# Mutating a minibinder against a Roadblock/LC7 protein

The target was a Roadblock/LC7 family protein from Nitrososphaerota.

Target sequence: MKLMTAESELLAKEIFDADPQIVHLGLIDLEGNVLLDQSSAASEPTEPDEDRIAFYHQLDVRRHAREHLDEAYGQTDYVHIIREKMQQVILYLPKITVYLTLEKSMTPDEVKAATQKIKFLDSDIMKSGV

Starting binder: MSLNMSIEEFRKAATSLKKMLQEFVEENAGNEKKESLKRLARAMVRALDYILERFGDSDKGKRLFFQMLAAVYH

In silico complex, binder last:
């Protein structure tokens, strides 16, 4: 498999730069391939890698299940999950699904601002999903 | 939905569902009206493959299987 490490590293850096409260980043293309799975430099994952990959597959299934409603309601923009100890965002971009874990303290306005910055990054990965 | 399903019963159900989904995709290969459903079926096959490979002998695999089914209900 051809690895696009330099481009992935640049994209990861730009995503983490959107807000320092972003803890973990996953990128999944529309064919279910995990293109990137990386914590911020200041963080360690709290769950095993295989548990997180299983969750990515569930995100992939749920995104495709939701496409059925797109004609009636339009496409899903993002999903914001607020948990007792942290937050999650799943951003449905045209060619890729972006998964973020976020610090508990991140405000809804900061979350919206970060998702806007990420949406408009100029990256070959986000445009092609490869 | 049987939450008391044994681990072996879970593996058989997941394998059977995977087979059915693959057959659905093949039977509808040229059907453009079912493209969205085919994409969903392929995503489910990928999820089932991972569950069976990494968690096929565990209660965690069974829980993940039911969670994937719940993800489809909406």
């Amino acid at each position: 498999m051809k690895l696009m490490t330099a481009e992935s590293e640049l994209l990861a850096k730009e995503i983490f730069d959107a807000d320092p409260q972003i803890v973990h980043l996953g990128l999944i293309d529309l064919e279910g391939n995990v293109l990137l799975d990386q914590s911020s430099a200041a963080s360690e994952p709290t769950e095993p890698d295989e548990d997180r990959i299983a969750f990515y597959h569930q995100l992939d299934v749920r995104r495709h299940a939701r496409e059925h409603l797109d004609e009636a309601y339009g496409q899903t923009d993002y999903v914001h999950i607020i948990r007792e100890k942290m937050q999650q965002v799943i951003l449905y971009l045209p060619k890729i699904t972006v998964y973020l874990t976020l610090e508990k303290s991140m405000t809804p306005d900061e979350v919206k601002a970060a998702t806007q910055k990420i949406k408009f990054l100029d990256s070959d990965i986000m445009k092609s999903g490869v | 939905m049987s939450l008391n399903m044994s681990i072996e019963e879970f593996r058989k159900a997941a394998t059977s569902l995977k087979k059915m989904l693959q057959e659905f995709v093949e039977e509808n290969a040229g059907n453009e009206k079912k493209e969205s459903l085919k994409r969903l079926a392929r995503a489910m096959v990928r999820a089932l493959d991972y569950i069976l490979e990494r968690f096929g002998d565990s209660d965690k695999g069974k829980r993940l299987f039911f969670q994937m089914l719940a993800a489809v209900y909406h």

All structures and outcomes here were computed by a prediction model rather than measured, so real binding may differ.

1. The first variant combined S36Q, L40N, Y50Q and A71D. Binder Ser36 had grazed target Glu67 and His68, Leu40 had touched target His64 and Ala65, Tyr50 had covered target Glu50, Ile53, Ala54 and His57, and Ala71 had met target Arg62. Predicted binding was far worse than for the parent, the starting design. No reliable complex emerged, perhaps because polar groups had replaced several packing surfaces.

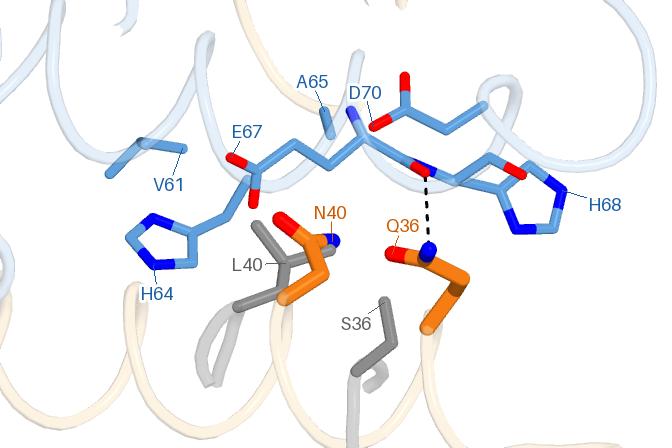
L40N and S36Q, with old side chains gray and new ones orange, near target His64, Ala65, Glu67 and His68 in blue. Here and below, any dashes link polar atoms that lie close in one sampled model; the discussion ignores those that don't recur across predictions.

2. A43Y enlarged an alanine nestled against target Asp60, Val61 and His64, while Q67L replaced a hydrogen-bond partner of target Gln58. The pair was expected to reduce affinity sharply. The binder could not be placed with confidence, and tyrosine may simply have been too large.

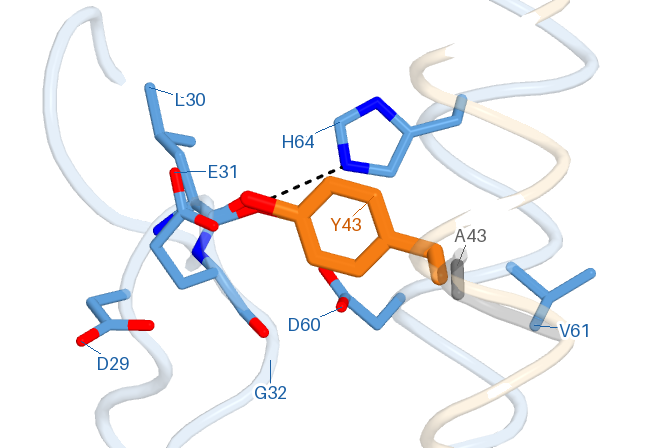
A43Y beside target Asp60, Val61 and His64.

3. Next came R39M, L40Q, R54G and M68G. Binder Arg39 had formed a salt bridge with target Glu67, Leu40 had touched target His64 and Ala65, Arg54 had brushed target Glu50, and Met68 had met target Val61. This variant severely underperformed in silico. Its docking was uncertain, plausibly reflecting lost contacts and two helix-destabilizing glycines.

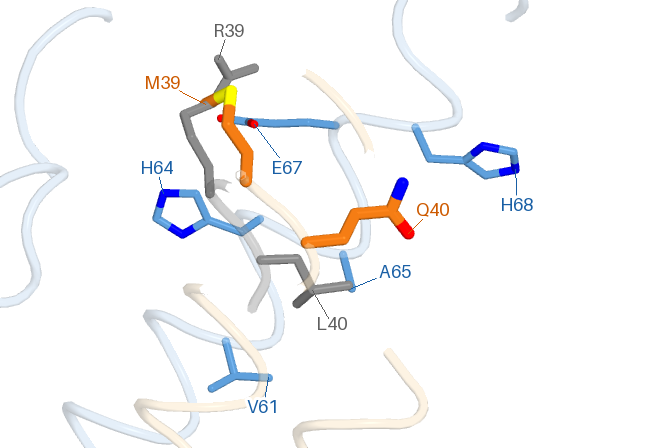
R39M and L40Q near target His64, Ala65 and Glu67, with the variant overlaid on the parent's position.

4. R39Y replaced the arginine paired with target Glu67, and Y50L the tyrosine hydrogen-bonded to the backbone of target Glu50. The modelled interface deteriorated greatly. Binder Tyr39 still touched target His64, and Leu50 met target Ile53, Ala54 and His57, but both polar links vanished, as did binder Gln67's bond to target Gln58. New contacts with target His68 apparently could not compensate.

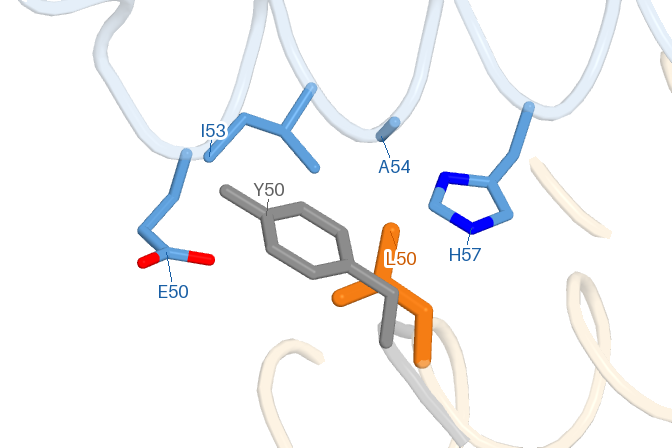
Y50L with target Glu50, Ile53, Ala54 and His57.

5. L64E changed a leucine resting on target Ala54, and Y73F a tyrosine without lasting target contact. Predicted binding was essentially unchanged, and the parent stayed. Binder Glu64 hydrogen-bonded to target Gln58, possibly an even trade for the lost packing.

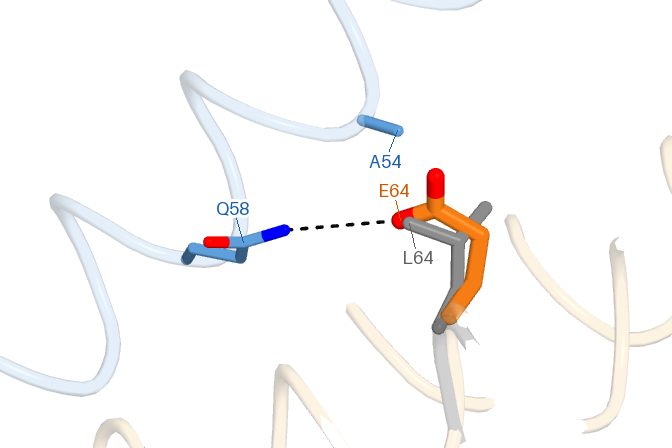
L64E with target Ala54 and Gln58.

6. L3R altered a loop residue off the interface, while Y50H replaced the ring lying across target Glu50, Ile53, Ala54 and His57. This variant was predicted to bind better and became the parent. Binder His50 kept those neighbours and hydrogen-bonded to target Glu50. Target Gln58 exchanged its bond to binder Gln67 for backbone hydrogen bonds with binder Leu64 and Met68. A compact polar ring seemed compatible with this partly charged patch, though neither mutation was tested alone.

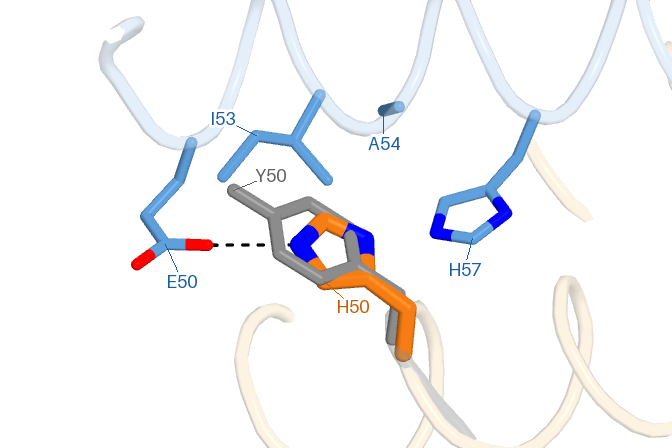
Y50H with target Glu50, Ile53, Ala54 and His57.

7. R46H came with V72F. Binder Arg46 had formed a salt bridge with target Asp60 and bonded to the backbone of target Glu31, while Val72 had skimmed target Val61 and Ala65. The mutations were predicted to weaken binding. Binder His46 kept the backbone bond and touched target Gly32, Asn33 and His57, but lost the salt bridge, probably being too short and mostly neutral. Binder Phe72 found no lasting partner.

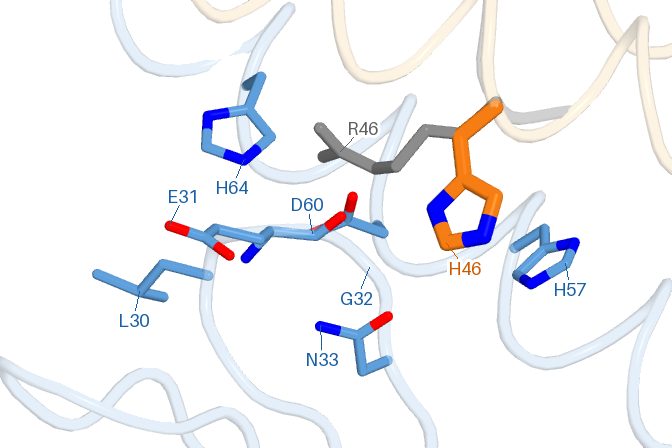
R46H among target Glu31, Gly32, Asn33, His57 and Asp60.

8. L40H and M44F put rings where leucine had touched target His64 and Ala65 and methionine had touched target Val61. Expected affinity fell steeply. Those contacts survived, and binder His40 added a hydrogen bond to target His68, while target Gln58 switched back to binder Gln67. The contacts did not clearly explain the loss, although rigid rings may have fitted less comfortably.

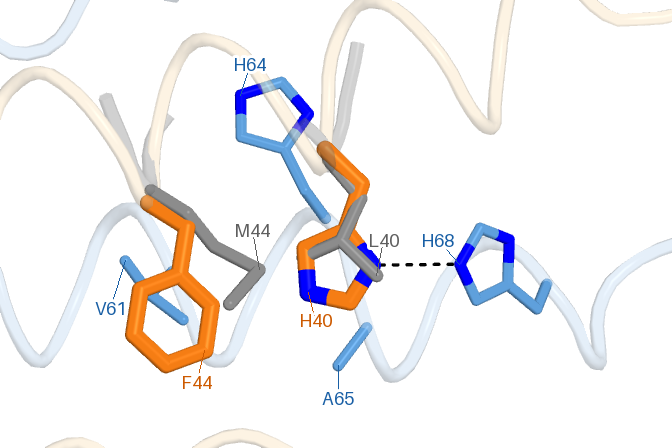
L40H and M44F with target Val61, His64, Ala65 and His68.

9. A43V enlarged the alanine facing target Asp60, Val61 and His64, and R54K replaced an arginine now salt-bridged to target Glu50. The variant was predicted to bind far worse. Binder Lys54 preserved that bridge, but Val43 reached target Glu31 and binder Arg46 lost its bridge to target Asp60. Even valine may have crowded the site, outweighing a new bridge from binder Arg42 to target Glu31.

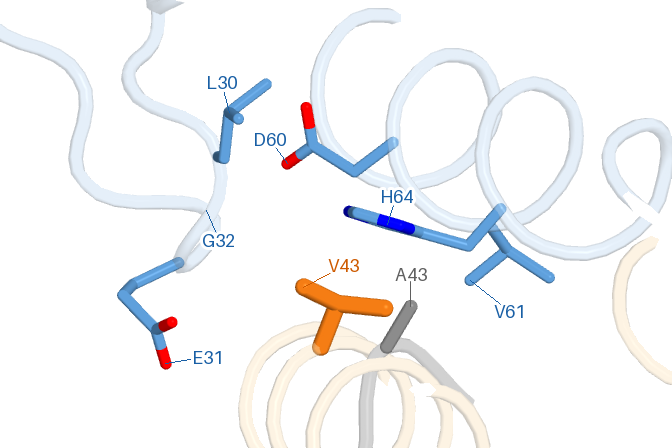
A43V among target Glu31, Asp60, Val61 and His64.

10. A47Q changed an alanine against target His57, and M68H a methionine contacting target Gln58 and Val61. In silico, the pair underperformed by a wide margin. No dependable binding arrangement appeared, suggesting that extra bulk or polarity suited this snug region poorly.

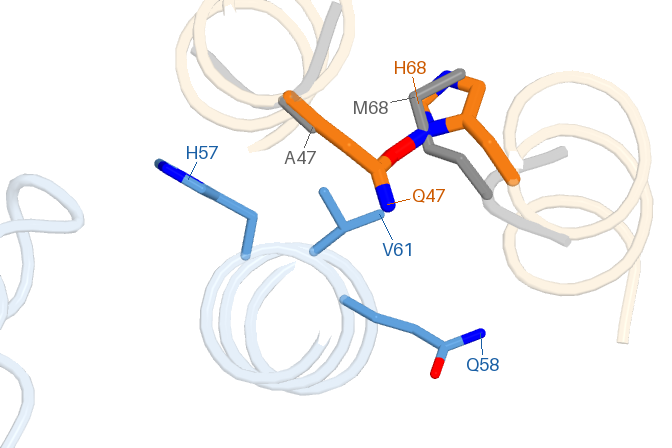
A47Q and M68H with target His57, Gln58 and Val61.

11. V72A trimmed a valine that had only brushed target Val61 and Ala65, and Y73Q replaced a tyrosine outside the interface. Together they were expected to enhance affinity, and both were carried forward. Binder Ala72 kept the same glancing contacts and Gln73 made no stable ones, so the interface offered no clear explanation.

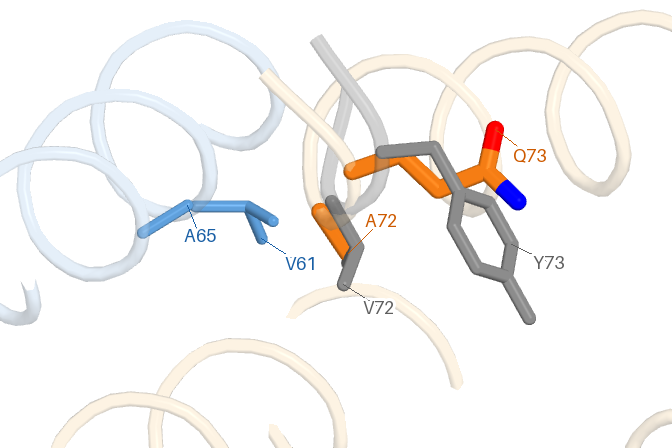
V72A and Y73Q with target Val61 and Ala65.

12. M5I and Q73H, both off the interface, accompanied H50F and R54V, which replaced the residues making a hydrogen bond and a salt bridge to target Glu50. Predicted affinity held level, so the parent remained. Binder Phe50 lay on target Ile53, Ala54 and His57, and Val54 touched target Glu50. Nonpolar packing may have offset the lost polar links.

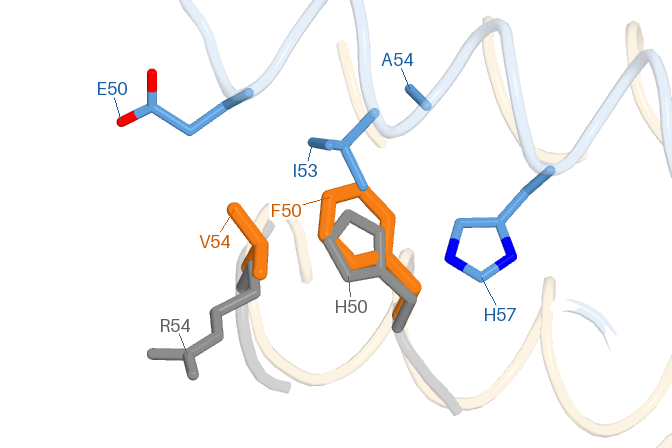
H50F and R54V with target Glu50, Ile53, Ala54 and His57.

13. R39F and R54M removed the arginines paired with target Glu67 and Glu50, respectively. This was predicted to weaken binding greatly. Binder Phe39 still touched target His64 and Met54 touched target Glu50, but both salt bridges were gone. Because variant 12 had tolerated an uncharged binder position 54, losing Arg39 was the likelier cause.

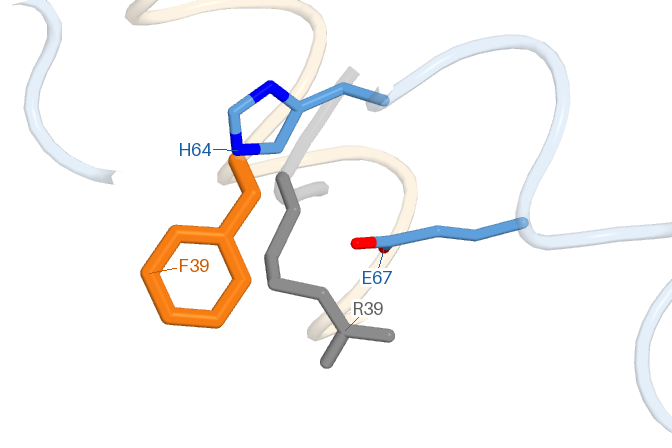
R39F with target His64 and Glu67.

14. H50Y and R54K changed the binder histidine and arginine holding target Glu50. The variant matched the parent in silico and was not kept. Binder Tyr50 bonded to that glutamate's backbone and retained the ring packing, while Lys54 only grazed it. Tyrosine and histidine thus looked roughly interchangeable, a reason not to credit histidine alone for variant 6.

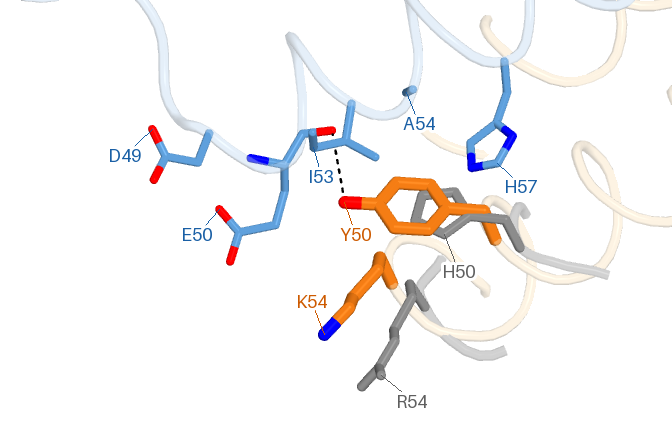
H50Y and R54K with target Glu50, Ile53, Ala54 and His57.

15. Q22E and E23D, at noncontacting sites on the binder's first helix, joined H50F and R54V at the partners of target Glu50. Expected affinity was about the same, and the parent stood. Binder Phe50 covered target Glu50, Ile53, Ala54 and His57, with Val54 also against the glutamate. Polar links there again seemed dispensable.

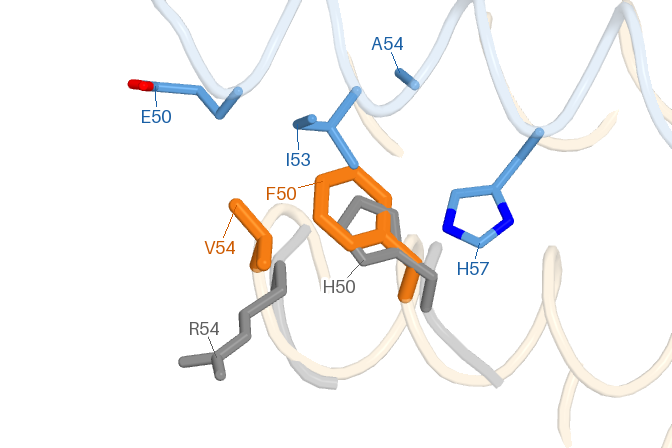
H50F and R54V beside target Glu50, Ile53, Ala54 and His57.

16. This variant combined A47M, H50F, R54N and A72V. Binder Ala47 had touched target His57, His50 and Arg54 had held target Glu50, and Ala72 had skimmed target Val61 and Ala65. The modelled interface deteriorated. Binder Met47 extended to target Gln58 and Val61, while Phe50 and Asn54 let go of target Glu50. Crowding, lost packing or the restored valine could each have contributed.

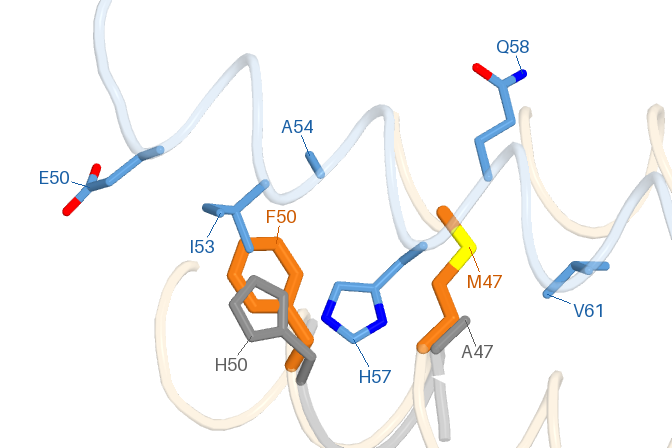
H50F and A47M with target Glu50, His57, Gln58 and Val61.

17. K12E, E53K and R63K changed residues without persistent target contact, while R54V replaced the arginine bridged to target Glu50. The variant outperformed the parent in silico and replaced it. Binder Val54 leaned on the glutamate, and the other three stayed off the interface. Since R54V had appeared in two neutral variants, the others may have helped, perhaps through the binder's own charge balance.

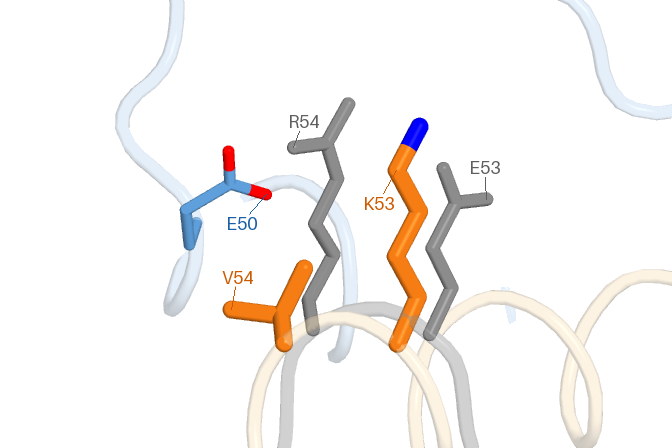
R54V and E53K with target Glu50.

18. A47S altered the alanine against target His57, and H50F the histidine bonded to target Glu50. The pair was predicted to bind worse. Binder Ser47 only brushed target His57 and Val61, while Phe50 packed without the hydrogen bond. Phenylalanine had been tolerated earlier, so suspicion fell on serine, which is more polar than alanine and less suited to helices.

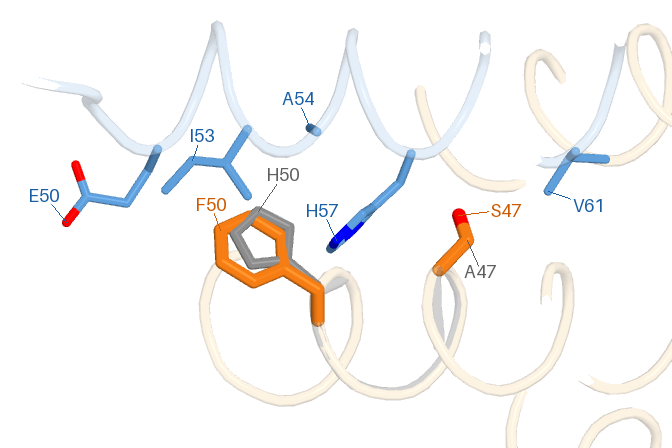
H50F and A47S with target Glu50, Ile53, Ala54, His57 and Val61.

The best design was variant 17, predicted to bind far better than the start and carrying L3R, K12E, Y50H, E53K, R54V, R63K, V72A and Y73Q.

Final binder: MSRNMSIEEFREAATSLKKMLQEFVEENAGNEKKESLKRLARAMVRALDHILKVFGDSDKGKKLFFQMLAAAQH

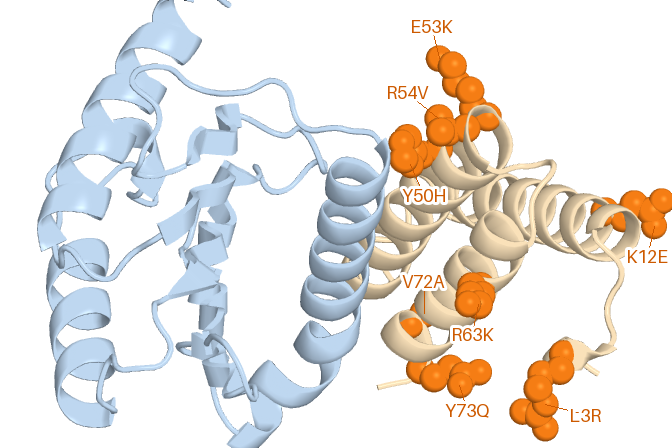
The final complex, with the target pale blue, the binder pale orange and side chains that differ from the start as orange spheres.

Against this target, the predictions favored a nonpolar centre of binder Leu40, Ala43, Met44, Ala47 and Met68, laid along target His57, Val61, His64 and Ala65. Around it, they favored binder Arg39 and Arg46, paired with target Glu67 and Asp60. Binder position 50 suited a ring, whether histidine, tyrosine or phenylalanine, and position 54 needed no charge.

The changes to avoid, judging from combined mutations, were replacing either key arginine, enlarging binder Ala43 or Ala47, and putting polar or aromatic side chains into the centre. Every predicted gain left that centre intact and changed only its margins or residues outside the interface.